Editing an antibody Fv against a bacterial SnoaL-like domain-containing protein

Target sequence: MALTEQKFKTWLSAYGRAWEARDGTAFAKLFADNALYYWTPFAEPKKGPAEIAAAFLAASNGQREIDFGARVLYVQAQLGAAHWSCAFTRARTGRRVHLDGVLVVQFDDGGKALSLREWWHTDER

Starting Fv, with VH and VL each numbered sequentially: VH: QVQLVESGGGVVQPGRSLRLSCAASGFTFSKYNMHWVRQTTGKGLEWVAIIYFKEGKKYYADSVKGRLTISRDNSKNTLYLQMNSLRVEDTALYYCARQAPYSDDEGIALDIWGQGTMVTVSS VL: DIQMTQSPSTLSASVGDRVTITCRASQSVNEWVAWYQQKPGKAPNLLIYKASNLQSGVPSRFSGSGSGTEFTLTISSLQPDDFATYYCQQMNDFLTFGQGTRVEIK

Backbone model:
């Protein structure tokens, strides 16, 4: 079945809740077994739910008071694009970090991400 | 000469309260994140709490959350630890420690320690 | 929470020996590891910060390495002043200390 805006919003909400809770298990469940996660355009993708969750936990360690938000930009066929933001306190320094970016997800028929690409900028105060 | 000196330790019964103080000298106290760390023979070093210099935000180890409160008075160059509802498990030597300044290398570590003040909780 | 596991717990060595202490994190802490030396009755002293940076005033025989989950403190030629307990500590997600490694004379 084709992706709908509401299904994509539901997936983004689950993505945000997993990040806000730093929950690697919940994060892994968002991805298909053969998923590719392109963290940046320059690095090799993370491959499959286990590697994706490990990278997620490594990155989110030391983030506190995490506040994720997203707005759907585009949905067609099995593809969704969203503008997202995330703010958190870096425990090591106490400084507030703001991420602002775009993500593009291609889904399988079961509503799991097959591919996730993101581009983002960071501001730390 | 950079120095931290703790005081206020003692012997108290479970359920009672103590307030620890840490007097800072030789550096601009208001520009540093400050920590409490405690030490026992059985558990070694255990982090207790941080207070950030910017905006005074505070975080605690789970083992002390809700019972111990870190605070600072920059006009007196003093760090505090208010300890309520004390338990036998809180028995330790309590250090205050300065976090090294943030930099490009992010030299984040505890670079200056006091000598500690002993807290003994026993009936 | 992130556990830091040191090995060995106790190490017997002679002056002049090369000493290696390992610290393993239960999750990645990137490079945010410090090493401390503590002598009986004294506060810990910072030796190494950010995994491999030597603190000012620390002898060059001390060195650190590692990233992610595995970290090593090395003393290239043990001196009499180096018999002490050594702690690793992560500071990526607040602070967690290893249980310590006591280096004692053989």
């Amino acid at each position: 079945m084709a992706l709908t805006e509401q299904k994509f919003k539901t997936w983004l909400s689950a993505y945000g809740r997993a990040w806000e809770a730093r929950d690697g298990t919940a994060f892994a469940k968002l991805f298909a077994d053969n998923a590719l996660y392109y963290w940046t355009p320059f690095a090799e993708p993370k491959k499959g739910p286990a590697e994706i969750a490990a990278a997620f936990l490594a990155a989110s360690n030391g983030q506190r008071e995490i506040d994720f938000g997203a707005r759907v930009l585009y949905v067609q066929a099995q593809l969704g694009a969203a503008h997202w933001s995330c703010a958190f306190t870096r425990a090591r320094t106490g400084r507030r970090v703001h991420l602002d970016g775009v993500l593009v997800v291609q889904f399988d028929d079961g509503g799991k991400a097959l591919s996730l690409r993101e581009w983002w900028h960071t501001d730390e105060r | 000469q950079v120095q931290l000196v703790e005081s206020g330790g003692g012997v108290v019964q479970p359920g009672r309260s103590l307030r620890l103080s840490c007097a800072a000298s030789g550096f601009t106290f208001s520009k540093y994140n400050m920590h409490w760390v405690r030490q026992t023979t059985g558990k070694g070093l255990e982090w207790v709490a941080i207070i950030y210099f910017k905006e005074g935000k505070k975080y605690y180890a789970d083992s002390v959350k809700g019972r111990l409160t870190i605070s600072r008075d920059n006009s007196k160059n003093t760090l505090y630890l208010q300890m309520n509802s004390l338990r036998v498990e809180d028995t330790a030597l309590y250090y205050c420690a300065r976090q090294a300044p943030y930099s490009d290398d992010e030299g984040i570590a505890l670079d200056i320690w006091g000598q500690g003040t002993m807290v003994t909780v026993s009936s | 929470d992130i556990q830091m596991t040191q090995s060995p717990s106790t190490l017997s060595a002679s002056v002049g020996d090369r000493v290696t202490i390992t610290c393993r994190a239960s999750q990645s802490v990137n490079e945010w590891v410090a090493w401390y030396q503590q002598k009986p009755g004294k506060a810990p002293n910072l030796l190494i910060y950010k995994a491999s940076n030597l603190q000012s005033g620390v002898p060059s025989r001390f060195s650190g390495s590692g990233s992610g989950t595995e970290f090593t403190l090395t003393i290239s030629s043990l001196q009499p002043d180096d018999f002490a307990t050594y702690y690793c500590q992560q500071m990526n997600d607040f602070l967690t200390f290893g249980q310590g490694t006591r280096v004692e004379i053989k």

All structures and binding effects described here are predicted by computation, and none is measured.

1. With the starting Fv as the template, what happens with VH Y52->F and VL N92->F, given that Y52 hydrogen-bonds to the backbone of target A91 and rests against T93 and G94, while N92 only grazes target N61, G62, A91 and R92? The variant underperforms badly in silico, and the model cannot place it reliably. Phenylalanine lacks the hydroxyl that probably makes the backbone bond, but a bulky ring at VL 92 could also crowd the interface.

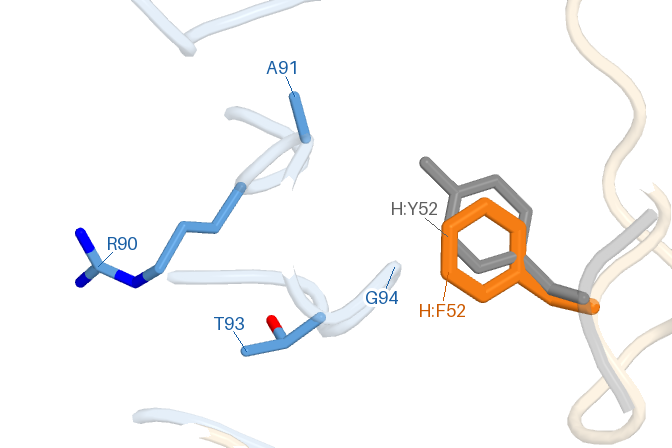
VH Y52->F is shown with the old side chain in gray, the new one in orange and target R90, A91, T93 and G94 in blue. Throughout, dashed lines are the polar contacts of just the one model drawn; the text counts only contacts that most of the models share.

2. How do VH N33->D and VH Y59->R fare, when N33 brushes target T93, and Y59 lies against target R64 and hydrogen-bonds to E65? The predicted effect is strongly negative, with no dependable binding pose. Arginine replaces an aromatic ring with a positive charge beside target R64, so repulsion is plausible, although the aspartate may share the blame.

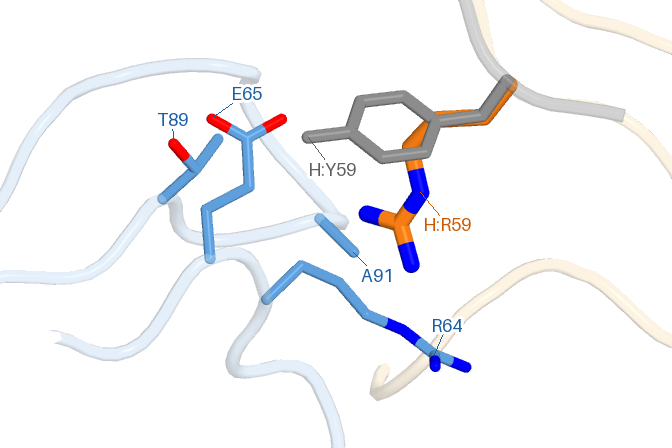
VH Y59->R is laid onto the template's pose beside target R64, E65, T89 and A91.

3. What comes of VH N33->S and VL N92->V, where the first asparagine lightly touches target T93 and the second skims target N61, G62, A91 and R92? This variant outperforms the template in silico, and both edits are carried forward. VL V92 settles against target N61, while VH S33 has no lasting contact. Elsewhere, VH Y59 gains packing with target T89, VH K54 comes near the like-charged target R95, and VL W32 loses its packing with target R92. A compact nonpolar side chain may fit VL 92 better, but neither edit is tested alone.

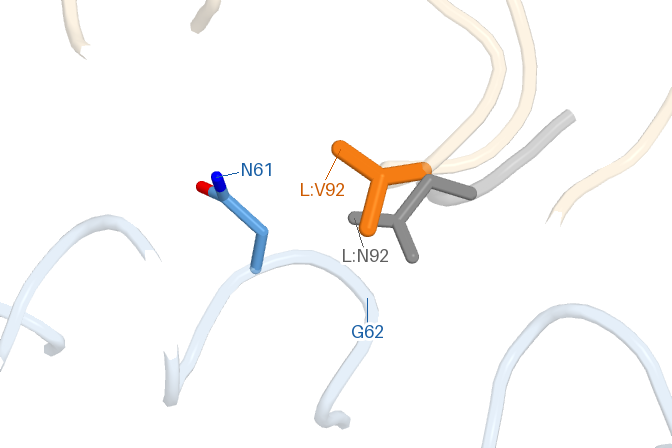
VL N92->V is shown with target N61 and G62.

4. VH K54 now sits near target R95, and VH E106 forms a salt bridge with target R90, so what do VH K54->E and VH E106->D do? By the model, the variant is about as likely to bind as the template, which stays. VH E54 makes a salt bridge with target R95, but the shorter VH D106 hardly reaches target R90 and R92. The gain may simply offset the loss.

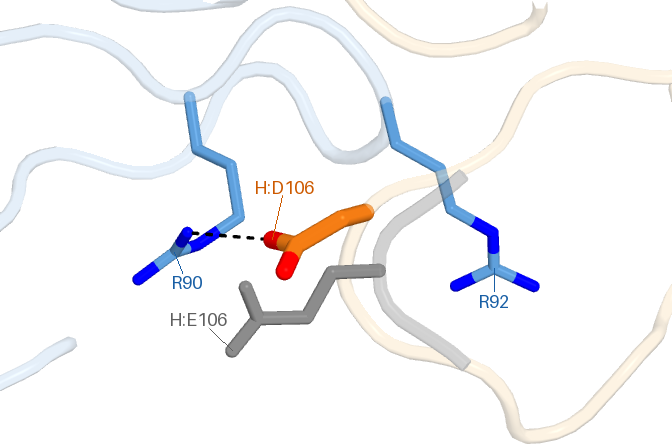
VH E106->D is shown with target R90 and R92.

5. What about VL N30->E and VL M91->E, where N30 just brushes target A58 and M91 has no stable target contact? The predicted effect is positive, and this variant becomes the template. Neither glutamate holds a steady contact with the target, so contacts do not explain the gain. Added negative charge may suit this arginine-rich site at longer range.

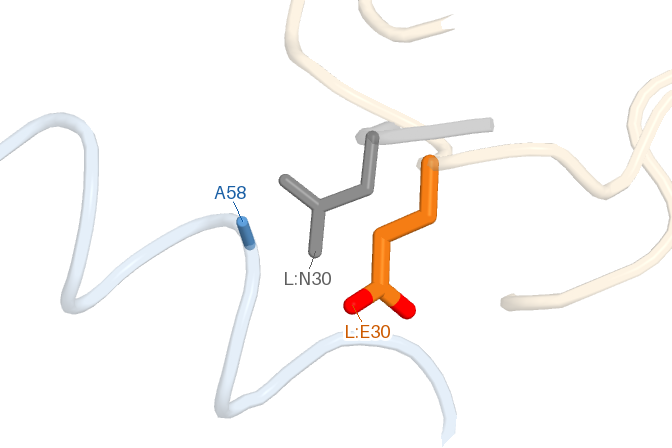
VL N30->E is shown with target A58.

6. What follows from VH Y52->D and VH Y59->N, when Y52 lies along target A91 to G94 and bonds to the A91 backbone, and Y59 meets target R64, E65 and T89? The variant is far less likely to bind, by the model, and has no convincing pose. Both replacements are small and polar, and probably cannot cover the surface or reach the hydrogen-bond partners that the tyrosines do.

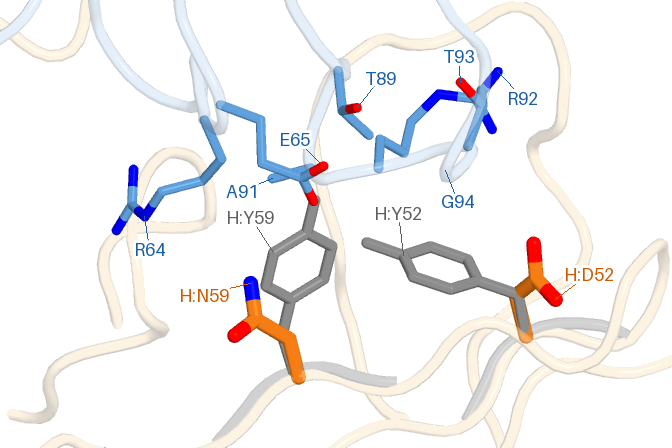
VH Y52->D and VH Y59->N are laid onto the template's pose with target R64, E65, T89 and A91 to G94.

7. How does the template respond to VH Y59->E and VL F94->P, with Y59 contacting target R64, E65 and T89, and F94 resting on target R64 and A91? The predicted effect is large and negative, and the bound arrangement becomes uncertain. Both rings next to target R64 are gone. Glutamate may also repel target E65, and proline may distort CDR-L3.

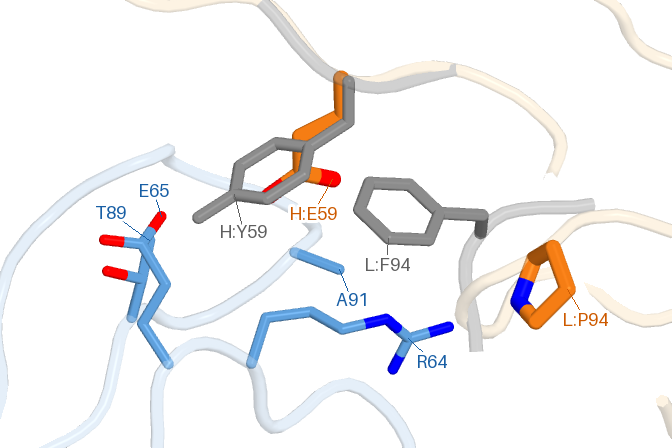
VH Y59->E and VL F94->P are laid onto the template's pose with target R64, E65, T89 and A91.

8. What do VL S28->G and VL D93->N change, given that the S28 backbone bonds to target N61, while D93 forms salt bridges with target R22 and R64 and both touches G62 and bonds to its backbone? In silico, the variant underperforms by a wide margin. VL G28 merely grazes target A58. VL N93 leans on target N61 and hydrogen-bonds to R64, but a neutral amide cannot form salt bridges. The lost charge is a likely cause, though glycine may also loosen CDR-L1.

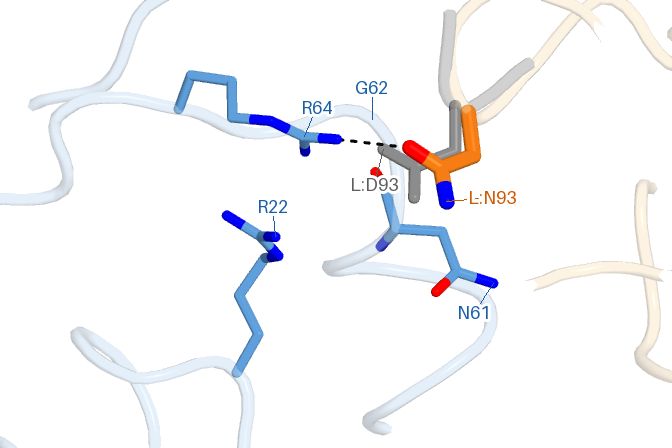
VL D93->N is shown with target R22, N61, G62 and R64.

9. VH D104 has no steady target contact and VL F94 sits against target R64 and A91, so how do VH D104->Q and VL F94->Y turn out? The model finds this variant much less likely to bind. VH Q104 lightly touches target T93 and R95, and VL Y94 keeps target R64 but loses A91. There may be little room for a hydroxyl at VL 94, and removing a negative charge from CDR-H3 could also cost something.

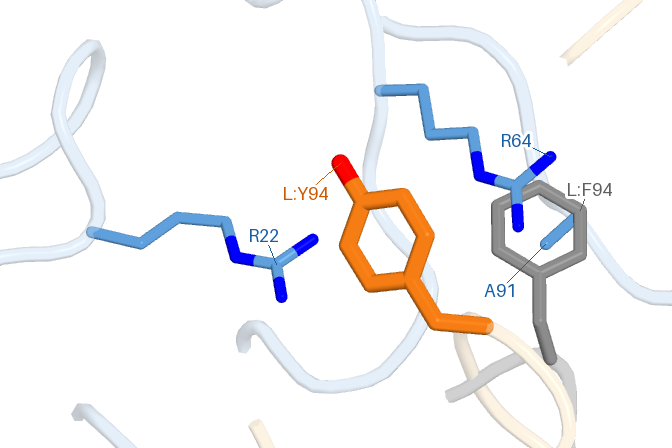
VL F94->Y is shown with target R22, R64 and A91.

10. What results from VH D105->S and VL F94->E, where D105 skims target R92 and F94 covers target R64 and A91? The variant heavily underperforms in silico. VH S105 has no stable contact, and VL E94 scarcely meets target R64 despite its opposite charge. VH Y52 gains a hydrogen bond to target R64 and VH Y59 presses against target E65, but VL D93 loses its bond to the target G62 backbone. This suggests that charge cannot substitute for the ring's packing, although the serine edit may contribute.

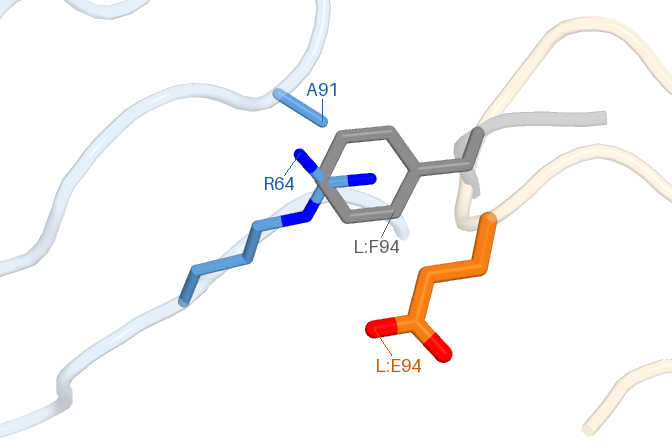
VL F94->E is shown with target R64 and A91.

11. Where do VH Y52->V and VH D104->I lead, when Y52 lines target A91 to G94 and bonds to the A91 backbone, and D104 has no lasting partner? The predicted effect is sharply negative, and no trustworthy pose emerges. Valine has neither the reach nor the hydroxyl of tyrosine, which seems the likelier explanation, but the variant also gives up an acidic residue.

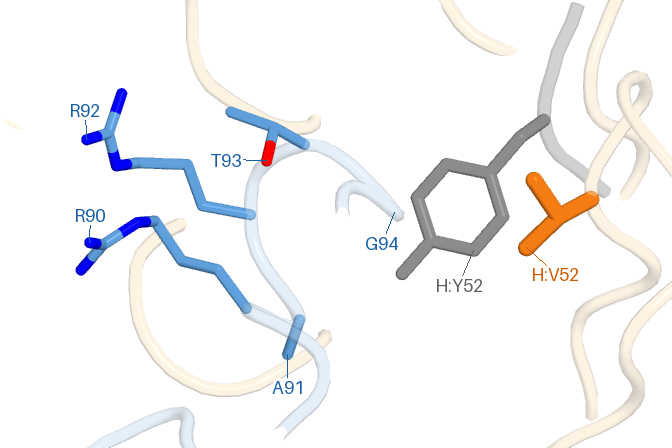
VH Y52->V is shown with target R90 to G94.

12. What is the effect of VH Y102->H and VH I108->L, given that Y102 only grazes target R92 in the template and I108 rests against it? The variant is more likely to bind, by the model, and both edits join the template. VH H102 hydrogen-bonds to the backbone of target R92, and VH L108 contacts target A91 as well as R92. The smaller polar ring and the differently branched aliphatic side chain may fit this loop more closely, though their contributions cannot be separated.

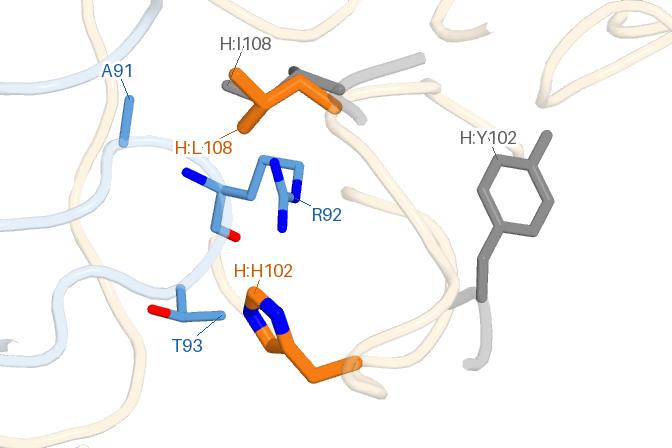
VH I108->L and VH Y102->H are shown with target A91, R92 and T93.

13. How do VH K54->E and VH E106->D behave on this template, where K54 is still near target R95 and E106 only brushes target R92? The predicted effect is neutral, and the template is kept. VH E54 again pairs with target R95, and VH D106 makes a salt bridge and, through its own backbone, a hydrogen bond with target R92. These added contacts do not explain the flat outcome. Ion pairs may earn little here beyond the cost of shedding water.

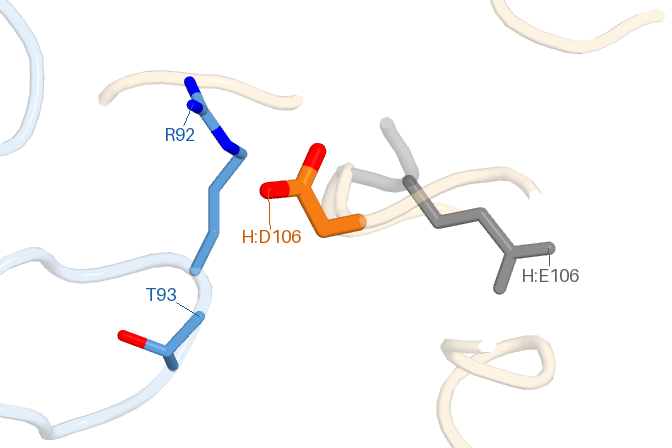
VH E106->D is shown with target R92 and T93.

14. What if VH K54->E, next to target R95, comes with VH S103->D, at a position with no steady target contact? The variant performs about level with the template in silico and is not adopted. VH E54 bridges to target R95 and VH D105 gains a salt bridge with target R92, while VH D103 finds no lasting partner. Further charge pairing with these arginines appears to add little.

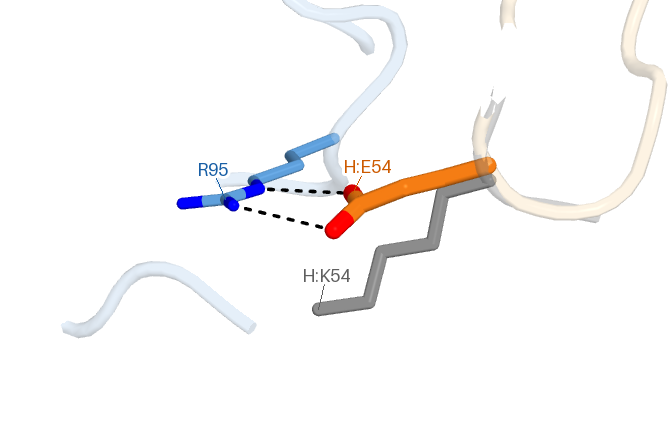
VH K54->E is shown with target R95.

15. What happens with VH F53->Y and VH E55->N, at CDR-H2 positions that lack stable target contacts? The predicted likelihood of binding hardly moves, so the template stays. VH N55 hydrogen-bonds to the backbone of target G94, and VH Y53 remains without a steady contact. The new bond may be too peripheral to matter, or may be balanced by the lost charge.

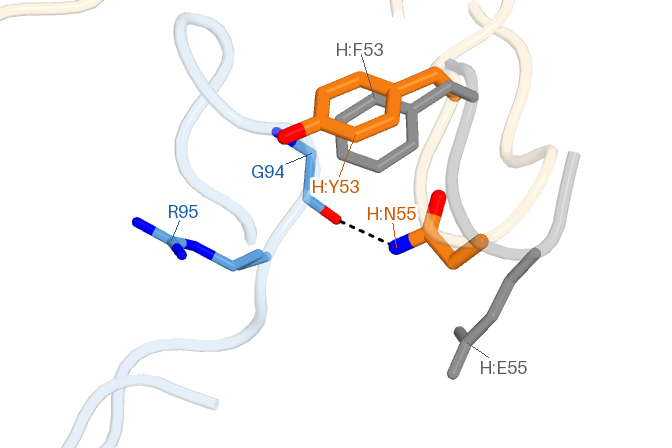
VH E55->N and VH F53->Y are shown with target G94 and R95.

16. How do VH Y52->L and VL F94->H fare, when Y52 bonds to the target A91 backbone and lies against A91, T93 and G94, and F94 meets target R64 and A91? The variant greatly underperforms in silico and cannot be placed with confidence. Leucine is nonpolar but offers no side-chain hydrogen bond, while histidine keeps a ring but is smaller and more polar than phenylalanine. Either change could disturb the fit around target A91.

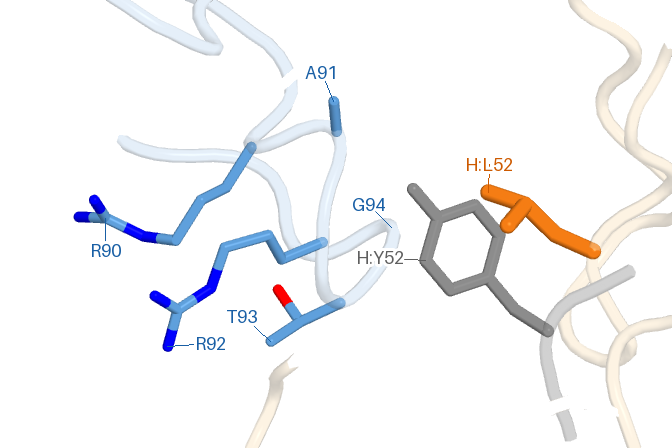
VH Y52->L is shown with target R90 to G94.

The best design overall is variant 12, which carries VH N33->S, Y102->H and I108->L with VL N30->E, M91->E and N92->V. By the model, it is far more likely to bind than the starting Fv, and its interface is predicted with confidence.

Final sequence: VH: QVQLVESGGGVVQPGRSLRLSCAASGFTFSKYSMHWVRQTTGKGLEWVAIIYFKEGKKYYADSVKGRLTISRDNSKNTLYLQMNSLRVEDTALYYCARQAPHSDDEGLALDIWGQGTMVTVSS VL: DIQMTQSPSTLSASVGDRVTITCRASQSVEEWVAWYQQKPGKAPNLLIYKASNLQSGVPSRFSGSGSGTEFTLTISSLQPDDFATYYCQQEVDFLTFGQGTRVEIK

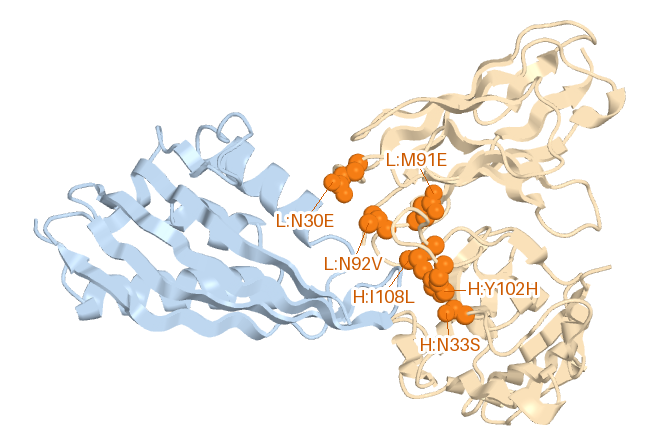
The whole final complex is shown with the target in pale blue, the Fv in pale orange and the side chains that differ from the start as orange spheres.

What does this target want from a binder? The predictions favor a grip on two stretches of the target, N61 to E65 and T89 to G94, built around aromatic side chains. They favor tyrosine at VH 52, to line the target loop and bond to the A91 backbone, tyrosine at VH 59, to meet target R64, E65 and T89, and phenylalanine at VL 94, against target R64 and A91. They also favor aspartate at VL 93, where it pairs with target R22 and R64. Every variant that changes one of these positions does far worse in silico, although each carries two edits.

Around that core, the predictions favor compact, well-fitting side chains: valine at VL 92 against target N61, introduced with serine at VH 33, and histidine at VH 102 with leucine at VH 108 around target R92. Glutamates at VL 30 and 91 are favored as a pair, without steady contacts. In the final model, support also comes from positions that are never edited: VH K57 at target E65 and T89, VH Q99 and VL W32 at target R92, and VL Q27 at target N61, which the VL S28 backbone also engages.

The predictions argue against shrinking the core aromatic residues, changing their polarity or neutralizing VL D93. They show no clear reward for extra salt bridges to target R92 or R95, and favor preserving close packing and hydrogen bonds to the target backbone at A91 and R92.